# Editing a nanobody against a bacterial histidine phosphatase

The target is a bacterial protein of the histidine phosphatase family, possibly a single domain of it. Its site is mostly loops, with contributions from helices and strands, and mixes hydrophobic side chains, charges and exposed backbone.

Target sequence: MARVYLVRHGEPALTGVMLGQADVPLSAAGRAQSAALQLPDAPVYSSPLRRALETARIGGASSQPAIEAGFTEITYGEWDGLPWATIEARWPAIARAKLADWFGVTPPGGERWDCFRERVLAALERVSKPAVIVAHQAVNAVIAGGDSLSFIQSYCEVIEIEL

Starting nanobody: QVQLQESGGGLVQPGGSLRLSCSASGSNFSVLVMGWYRQALGKQRELVANITSGGRAKYIDSVKGRFTISRDNAKNMVYLQMNSLKPEDTAVYFCNAAPPGVSIKDDDGAYWGQGTQVTVSS

In silico complex, binder last:
């Protein structure tokens, strides 16, 4: 059976923003959440972003996680790390367009949803199963067969799926 | 621009029920993650529940089994059904909307209503 355990990173040090690939570390609370993880005994794969890698290392105990670059969160380009209010003020037309067509509108310098989805699924094919995957909400949404509009996962929540 | 208006707050006895409503106006309400937050006097605002556009809901532990969040995308409405109310639930309740991908913990990067007072008292 092709089983994977999807883990969302712990709380990041910066919240209230569209993080994307802004490489923010865990907060103190995020580190505590990660320390409370009890991960299944399977190979651990992690996004290279600090918040995911720190979660995997703190929660994964003795073995180093394997880094899988394809599990990096979607980048929103110039919007990475910005609050929505700032985005609306600086790019009001694009922000409005994205709210009307979330997946069809790509922020300046950002990643197309289709391209993001393809790279996540390609990374999933490369991963030995069963596996623990420590990554991000959009990445885990794609792996679970959904998208950012249908999927929600709490910090350090573990979701088991069968492929 | 999304604008949010809460209603349904009030005074209720312990064990009672209230239903909060949030009407949303603006561009595309249906893509937003909607939520209810509360702020008791002298406390930080805290998440109560949120719900995705597809209807998946999450709750904080203290309200699980007592509160139900729901949404009606056709009517641009979000609801919080609050049952078995306790004095600890006394707070101003705020409707919130944020784009998917916003890491929500504080007031930044989201749309907020003005709040509606809920008071649970004998």
């Amino acid at each position: 059976m092709a089983r994977v355990y999807l883990v969302r990173h712990g709380e990041p040090a910066l919240t209230g923003v569209m993080l994307g690939q802004a490489d923010v570390p865990l907060s103190a609370a995020g580190r505590a959440q990660s320390a409370a993880l009890q991960l299944p005994d399977a190979p651990v794969y992690s996004s290279p972003l600090r918040r995911a890698l720190e979660t995997a290392r703190i929660g994964g105990a003795s073995s180093q996680p394997a880094i899988e670059a394809g599990f990096t969160e979607i980048t929103y380009g110039e919007w990475d790390g910005l609050p929505w209010a700032t985005i609306e003020a600086r790019w009001p037309a694009i922000a409005r367009a994205k709210l009307a067509d979330w997946f069809g509108v790509t922020p300046p310098g950002g990643e197309r949803w289709d391209c993001f989805r393809e790279r996540v699924l390609a990374a999933l094919e490369r991963v030995s199963k069963p596996a623990v995957i420590v990554a991000h909400q959009a990445v885990n949404a794609v792996i679970a067969g959904g998208d950012s509009l249908s999927f929600i996962q709490s910090y350090c929540e573990v979701i088991e799926i069968e492929l | 621009q999304v604008q949010l208006q809460e209603s349904g707050g009030g005074l209720v006895q312990p064990g009672g029920s209230l239903r909060l409503s949030c009407s949303a106006s603006g561009s595309n309400f249906s893509v937003l993650v909607m939520g209810w937050y509360r702020q008791a006097l002298g406390k930080q605002r805290e998440l109560v529940a949120n719900i995705t556009s597809g209807g998946r809901a999450k709750y904080i532990d203290s309200v699980k089994g007592r509160f139900t969040i729901s949404r009606d995308n056709a009517k641009n409405m979000v609801y919080l059904q609050m049952n078995s109310l306790k004095p600890e639930d006394t707070a101003v309740y705020f409707c919130n909307a944020a784009p998917p991908g916003v890491s929500i913990k504080d007031d930044d990067g989201a749309y907020w209503g003005q709040g509606t007072q809920v008071t649970v008292s004998s």

All structures and binding effects here are computed, so however plausible, they remain predictions. Numbering is sequential along each chain, rather than by an antibody scheme. Edited residues belong to the binder, and their contact partners to the target. Each design is built on and compared with the best design so far, initially the starting nanobody.

## Design 1

In CDR1, Ser27 grazes target Arg96 and Leu99; in CDR2, Gly54 makes a backbone hydrogen bond with Leu149. How is predicted binding affected by phenylalanine in place of Ser27 and arginine in place of Gly54?

Result: It is essentially unaffected, and neither edit is kept. Arg54 retains the bond and adds a salt bridge to Asp147, but Phe27 finds no steady partner. Packing lost by binder Asn28 and Pro100 may offset the gain.

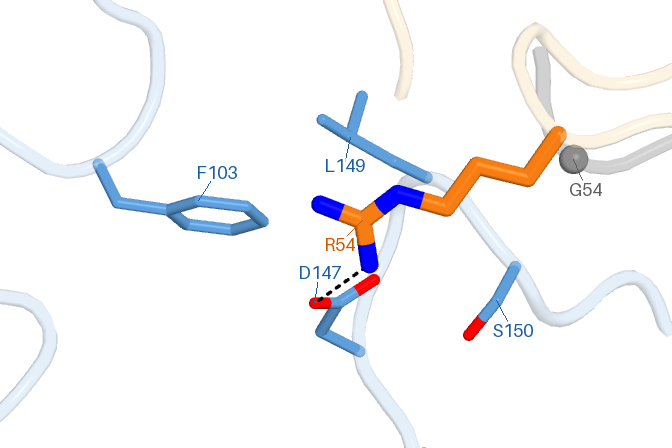
Arginine in place of Gly54 near Asp147, Leu149 and Ser150, with old side chains gray, new ones orange and target residues blue. Throughout, dashed lines are the polar contacts of just the one model drawn; a bond that most other predictions lack is treated as absent in the text.

## Design 2

In CDR3, Pro100 rests against target Trp102, Ser148 and Leu149, while Gly101 makes only glancing contacts. What do phenylalanine in place of Pro100 and alanine in place of Gly101 do to predicted affinity?

Result: They lower it and are dropped. Both new residues touch Trp102, and Phe100 reaches Phe103, but CDR2 loses two hydrogen bonds to Leu149. The added bulk may displace that neighbouring loop.

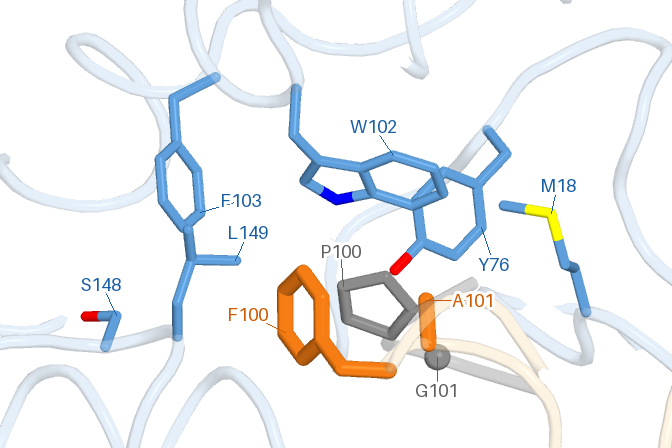
Phenylalanine in place of Pro100 and alanine in place of Gly101, near target Trp102, Phe103 and Leu149.

## Design 3

Arg56 in CDR2 lies against target Ile152; Gly109 in CDR3 brushes Gly16 and Trp84. Do asparagine in place of Arg56 and phenylalanine in place of Gly109 give better predicted affinity?

Result: No, poorer affinity, so both are discarded. Asn56 trades the Ile152 packing for a hydrogen bond to the Ser150 backbone, and Phe109 has no lasting contact. Either edit could be responsible.

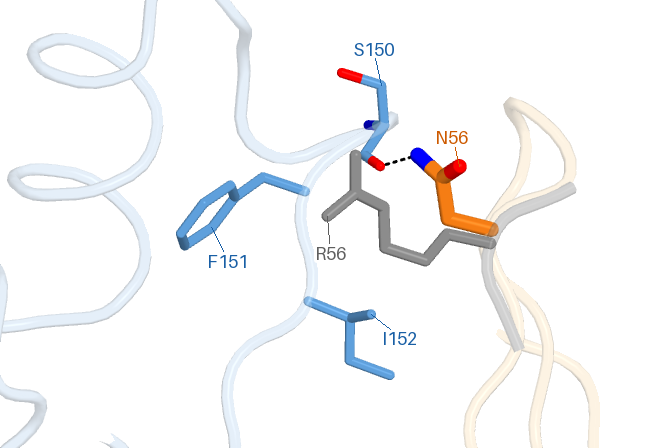
Asparagine in place of Arg56, near target Ser150 and Ile152.

## Design 4

In CDR3, Lys105 forms a salt bridge with target Glu11 and touches Thr15; Asp106 has no steady partner. Should we expect asparagine in place of Lys105 and threonine in place of Asp106 to boost binding?

Result: No, expect little change; neither is kept. Both new residues merely skim the loop around Thr15. The lost bridge seems dispensable, perhaps because water competes for surface charges.

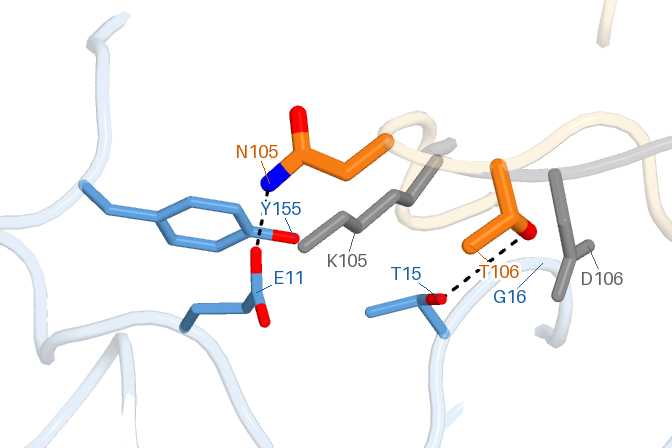
Asparagine in place of Lys105 and threonine in place of Asp106, near target Glu11 and Thr15.

## Design 5

Ser103 in CDR3 hydrogen-bonds to the backbone of target Gly16 and Val17, while Gly109 has little contact. How is computed binding affected by glutamine in place of Ser103 and tyrosine in place of Gly109?

Result: It stays about level, and the starting design stands. Gln103 keeps the backbone pairing, hydrogen-bonds to Arg8 and meets Pro12 and Leu19; Tyr109 engages nothing. Binder Ser53 loses its bond to Leu149, possibly cancelling any benefit.

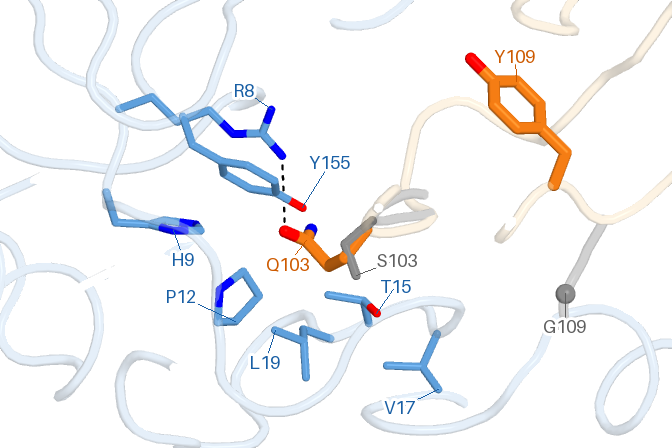
Glutamine in place of Ser103 and tyrosine in place of Gly109, with target Arg8, Pro12 and Leu19.

## Design 6

Asn28 in CDR1 touches target Leu99 and Ala100, and Ser103 pairs with Gly16 and Val17. What do glycine in place of Asn28 and aspartate in place of Ser103 do to predicted affinity?

Result: They raise it, and both are carried forward. Asp103 forms a salt bridge with Arg8, contacts Tyr155 and keeps the Gly16 bond, while Gly28 only grazes Leu99. The charge pair is the likelier cause, though neither edit is tested alone.

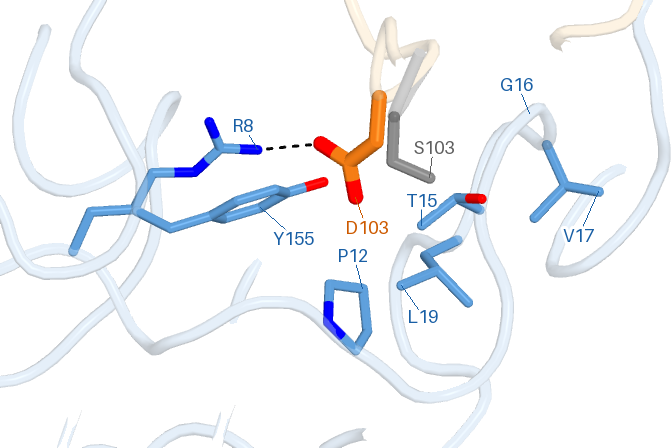
Aspartate in place of Ser103, near target Arg8, Gly16 and Tyr155.

## Design 7

Gly54 bonds to the target Leu149 backbone, and Arg56 leans on Ile152. Do arginine in place of Gly54 and serine in place of Arg56 give better modelled affinity than the best design so far?

Result: Yes, better affinity, and both are kept. Arg54 bridges to Asp147 and lies along Leu149 and Ser150; Ser56 hydrogen-bonds to the Ser150 backbone. Moving the positive charge may suit this stretch, but Arg54 brings no net gain in design 1, so context appears to matter.

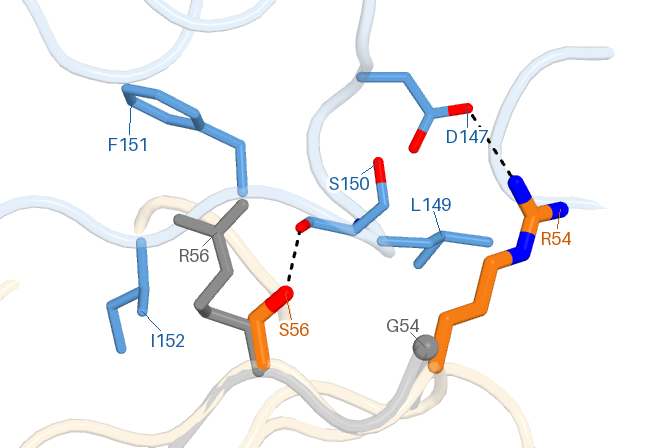
Arginine in place of Gly54 and serine in place of Arg56, near target Asp147, Leu149 and Ser150.

## Design 8

In CDR3, Gly101 lightly touches target Val17, Met18, Leu19 and Tyr76, and Ile104 brushes Gly16. Should we expect phenylalanine in place of Gly101 and leucine in place of Ile104 to boost binding?

Result: No, expect about the same; both are dropped. Phe101 nestles against Phe103, Gln137, Ala138, Ala141 and Ser148, and Leu104 bonds through its backbone to Tyr155. However, CDR2 loses three hydrogen bonds to Leu149, suggesting an even trade.

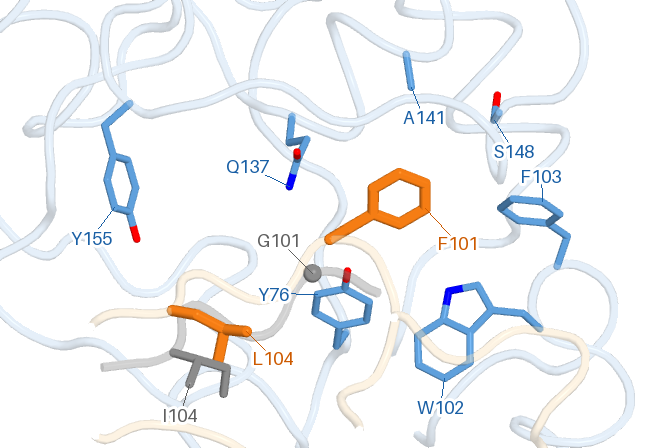
Phenylalanine in place of Gly101 and leucine in place of Ile104, near target Phe103, Gln137 and Tyr155.

## Design 9

Val31 in CDR1 packs against target Leu99, Trp102 and Leu149; Asp103 holds Arg8 and Tyr155. How is predicted binding affected by glycine in place of Val31 and threonine in place of Asp103?

Result: It weakens, and neither edit stays. Gly31 gives up the hydrophobic packing, and Thr103 exchanges the salt bridge for bonds to the Leu14, Gly16 and Val17 backbone. These neutral bonds apparently cannot repay the two losses.

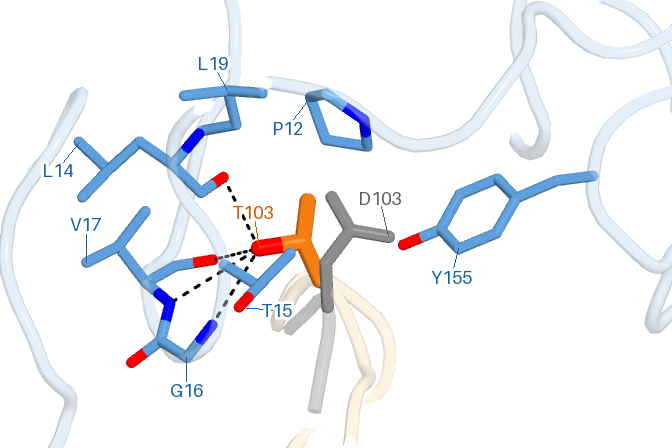
Threonine in place of Asp103, near target Leu14, Gly16 and Val17.

## Design 10

In CDR3, Tyr111 packs and hydrogen-bonds with target Trp84 and Glu88, while Gly109 makes slight contact. What do leucine in place of Gly109 and glycine in place of Tyr111 do to computed affinity?

Result: They leave it roughly unchanged and are not kept. Neither new residue holds the target. Tyrosine's contacts may therefore matter less than they appear to.

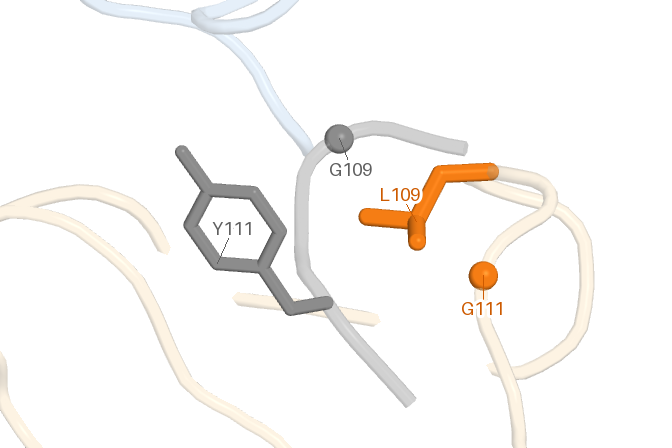
Glycine in place of Tyr111 and leucine in place of Gly109, with the old binder overlaid on the new pose and no target residue close enough to draw.

## Design 11

Val31 sits against target Leu99, Trp102 and Leu149, and Asp103 pairs with Arg8. Do tryptophan in place of Val31 and leucine in place of Asp103 give better predicted affinity?

Result: No, far poorer affinity; both are discarded. Trp31 spreads across Ala100 to Phe103, while Leu103 touches Leu19 but loses Arg8 and Tyr155. An unpartnered Arg8, crowding by tryptophan, or both could explain the fall.

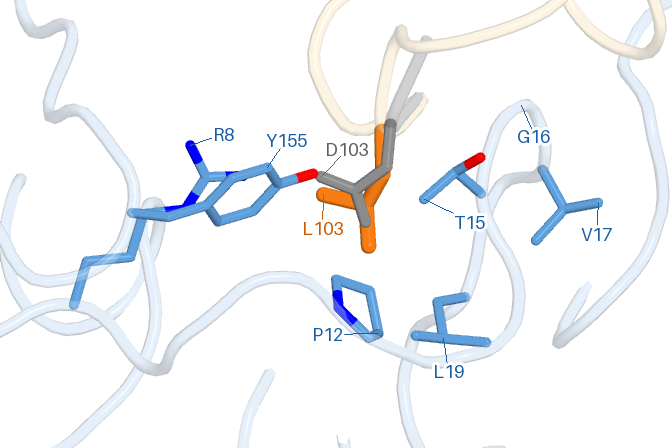
Leucine in place of Asp103, near target Arg8, Leu19 and Tyr155.

## Design 12

Thr52 in CDR2 touches target Leu149 and Ile152 and hydrogen-bonds to the Leu149 backbone; Asp106 has no steady contact. Should we expect valine in place of Thr52 and glycine in place of Asp106 to boost binding?

Result: Yes, a boost is likely, and both are carried forward. Val52 packs against Leu149, Ser150 and Ile152, and binder Ser53 now pairs backbone to backbone with Leu149. Replacing a hydroxyl with a methyl plausibly suits this hydrophobic patch, although Gly106, still without contacts, might help through loop shape or charge.

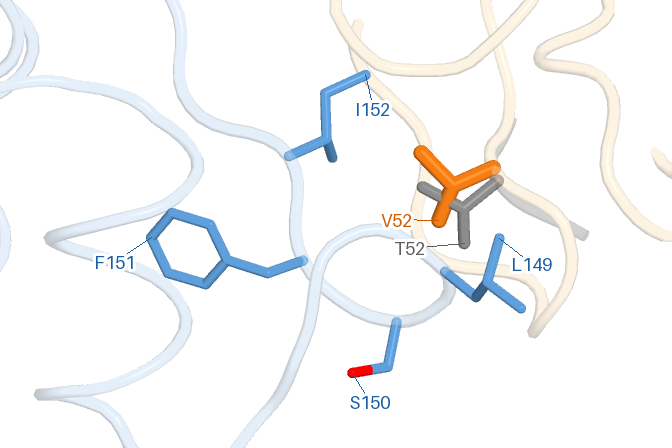
Valine in place of Thr52, near target Leu149, Ser150 and Ile152.

## Design 13

Pro100 now rests only on target Trp102, and Gly101 lies loosely near Tyr76. How is modelled binding affected by isoleucine in place of Pro100 and asparagine in place of Gly101?

Result: It weakens sharply, and both are dropped. Ile100 additionally reaches Phe103, Ser148 and Leu149, and Asn101 hydrogen-bonds to Tyr76. These contacts do not explain the decline; the proline–glycine pair may support a favourable loop shape.

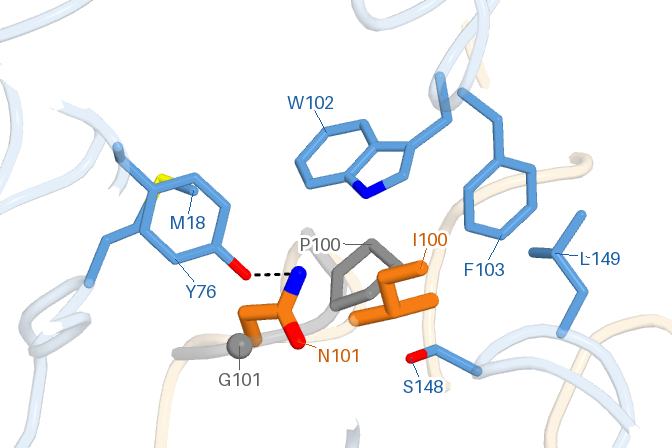
Isoleucine in place of Pro100 and asparagine in place of Gly101, near target Tyr76, Trp102 and Phe103.

## Design 14

Arg54 bridges to target Asp147, and Pro100 contacts Trp102. What do tyrosine in place of Arg54 and glycine in place of Pro100 do to predicted affinity?

Result: They lower it greatly and are discarded. Tyr54 keeps Leu149 and Ser150 but cannot form the salt bridge, and Gly100 scarcely reaches Trp102. Lost charge pairing and a floppier CDR3 may both contribute.

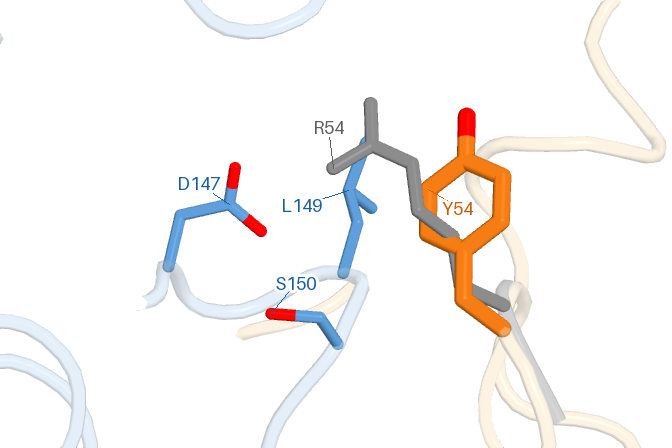
Tyrosine in place of Arg54, near target Asp147, Leu149 and Ser150.

## Design 15

Lys58 in CDR2 touches target Ile152 and bridges to Glu157; Pro99 in CDR3 contacts Trp84 and Trp102. Do leucine in place of Lys58 and leucine in place of Pro99 give better computed affinity?

Result: No, poorer affinity, so neither stays. Leucine at 99 keeps both tryptophans, while Leu58 lies along Ile152, Gln153 and Ser154 without the bridge. Binder Ser53 also loses its Leu149 bond. Extra packing seemingly cannot replace the lost polar contacts or proline's rigidity.

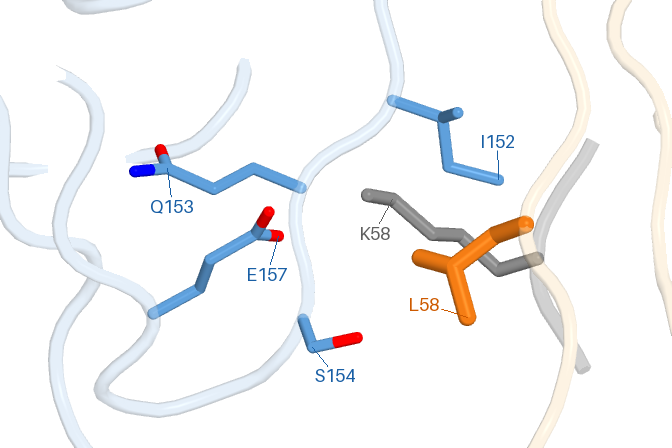
Leucine in place of Lys58, near target Ile152, Gln153 and Glu157.

## Design 16

Val102 in CDR3 packs against target Gly16, Val17 and Met18; Tyr111 engages Trp84 and Glu88. Should we expect tyrosine in place of Val102 and isoleucine in place of Tyr111 to boost binding?

Result: No, expect a decline; both are dropped. Tyr102 extends to Pro83 and Trp84, Ile111 only skims Trp84, and binder Ser53 loses its Leu149 bond. Since design 10 tolerates losing Tyr111, bulk at 102 is the likelier cause.

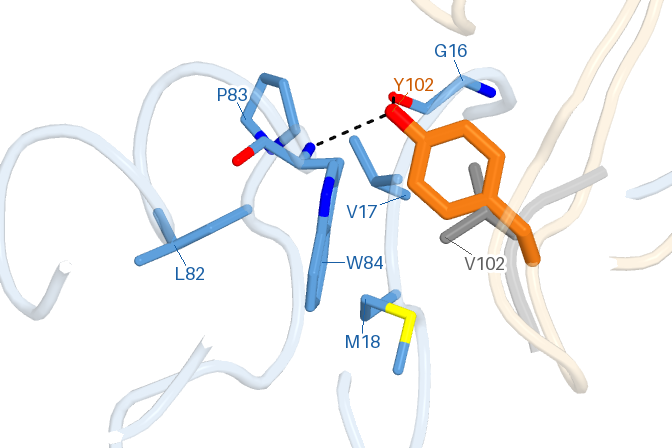
Tyrosine in place of Val102, near target Gly16, Met18 and Trp84.

## Design 17

Val31 touches target Leu99 and Trp102, and Pro100 also meets Trp102. How is predicted binding affected by serine in place of Val31 and leucine in place of Pro100?

Result: It weakens, and neither edit is kept. Ser31 hydrogen-bonds to the Leu99 backbone and Leu100 adds Ser148 and Leu149, but binder Ser53 again loses its Leu149 bond. Proline's rigidity or valine's hydrophobicity may be worth more than the additions.

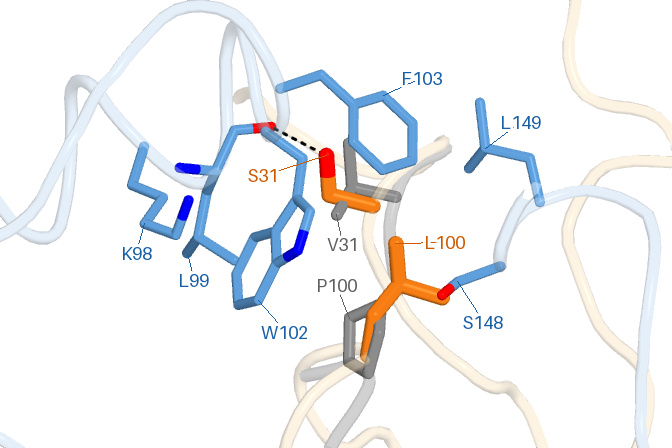
Leucine in place of Pro100 and serine in place of Val31, near target Leu99, Trp102 and Leu149.

## What this target wants from a binder

The best overall is design 12, with a confidently modelled interface and far better predicted binding than the start. It carries Gly28, Val52, Arg54, Ser56, Asp103 and Gly106.

Final nanobody: QVQLQESGGGLVQPGGSLRLSCSASGSGFSVLVMGWYRQALGKQRELVANIVSRGSAKYIDSVKGRFTISRDNAKNMVYLQMNSLKPEDTAVYFCNAAPPGVDIKGDDGAYWGQGTQVTVSS

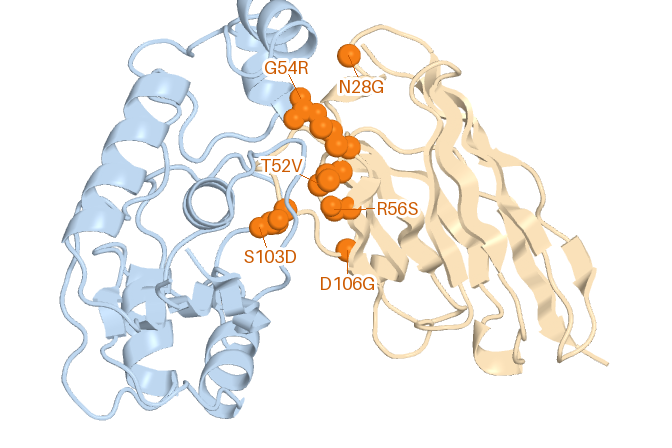
The final complex, with the target pale blue, the binder pale orange and side chains that differ from the start as orange spheres.

Because edits come in pairs, individual credit is inferred. The predictions favor matched charges: binder Asp103 against target Arg8, Arg54 against Asp147, and Lys58 against Glu157. They favor compact hydrophobic side chains: binder Val52 on target Leu149 and Ile152, Val31 on Leu99 and Trp102, and Val102 on Gly16 to Met18. Small polar Ser56 and the backbone of binder residues 53 and 54 complete the grip on target Leu149 and Ser150.

They also favor keeping binder Pro99 and Pro100 against the target's tryptophans; every design replacing either fares worse. Binder Lys105 and Tyr111 appear more negotiable, and large side chains at 27 or 109 find no steady partner. The predictions argue against trading the Arg8, Asp147 or Glu157 bridges for neutral contacts, and against adding bulk that costs CDR2 its hydrogen bonds to target Leu149.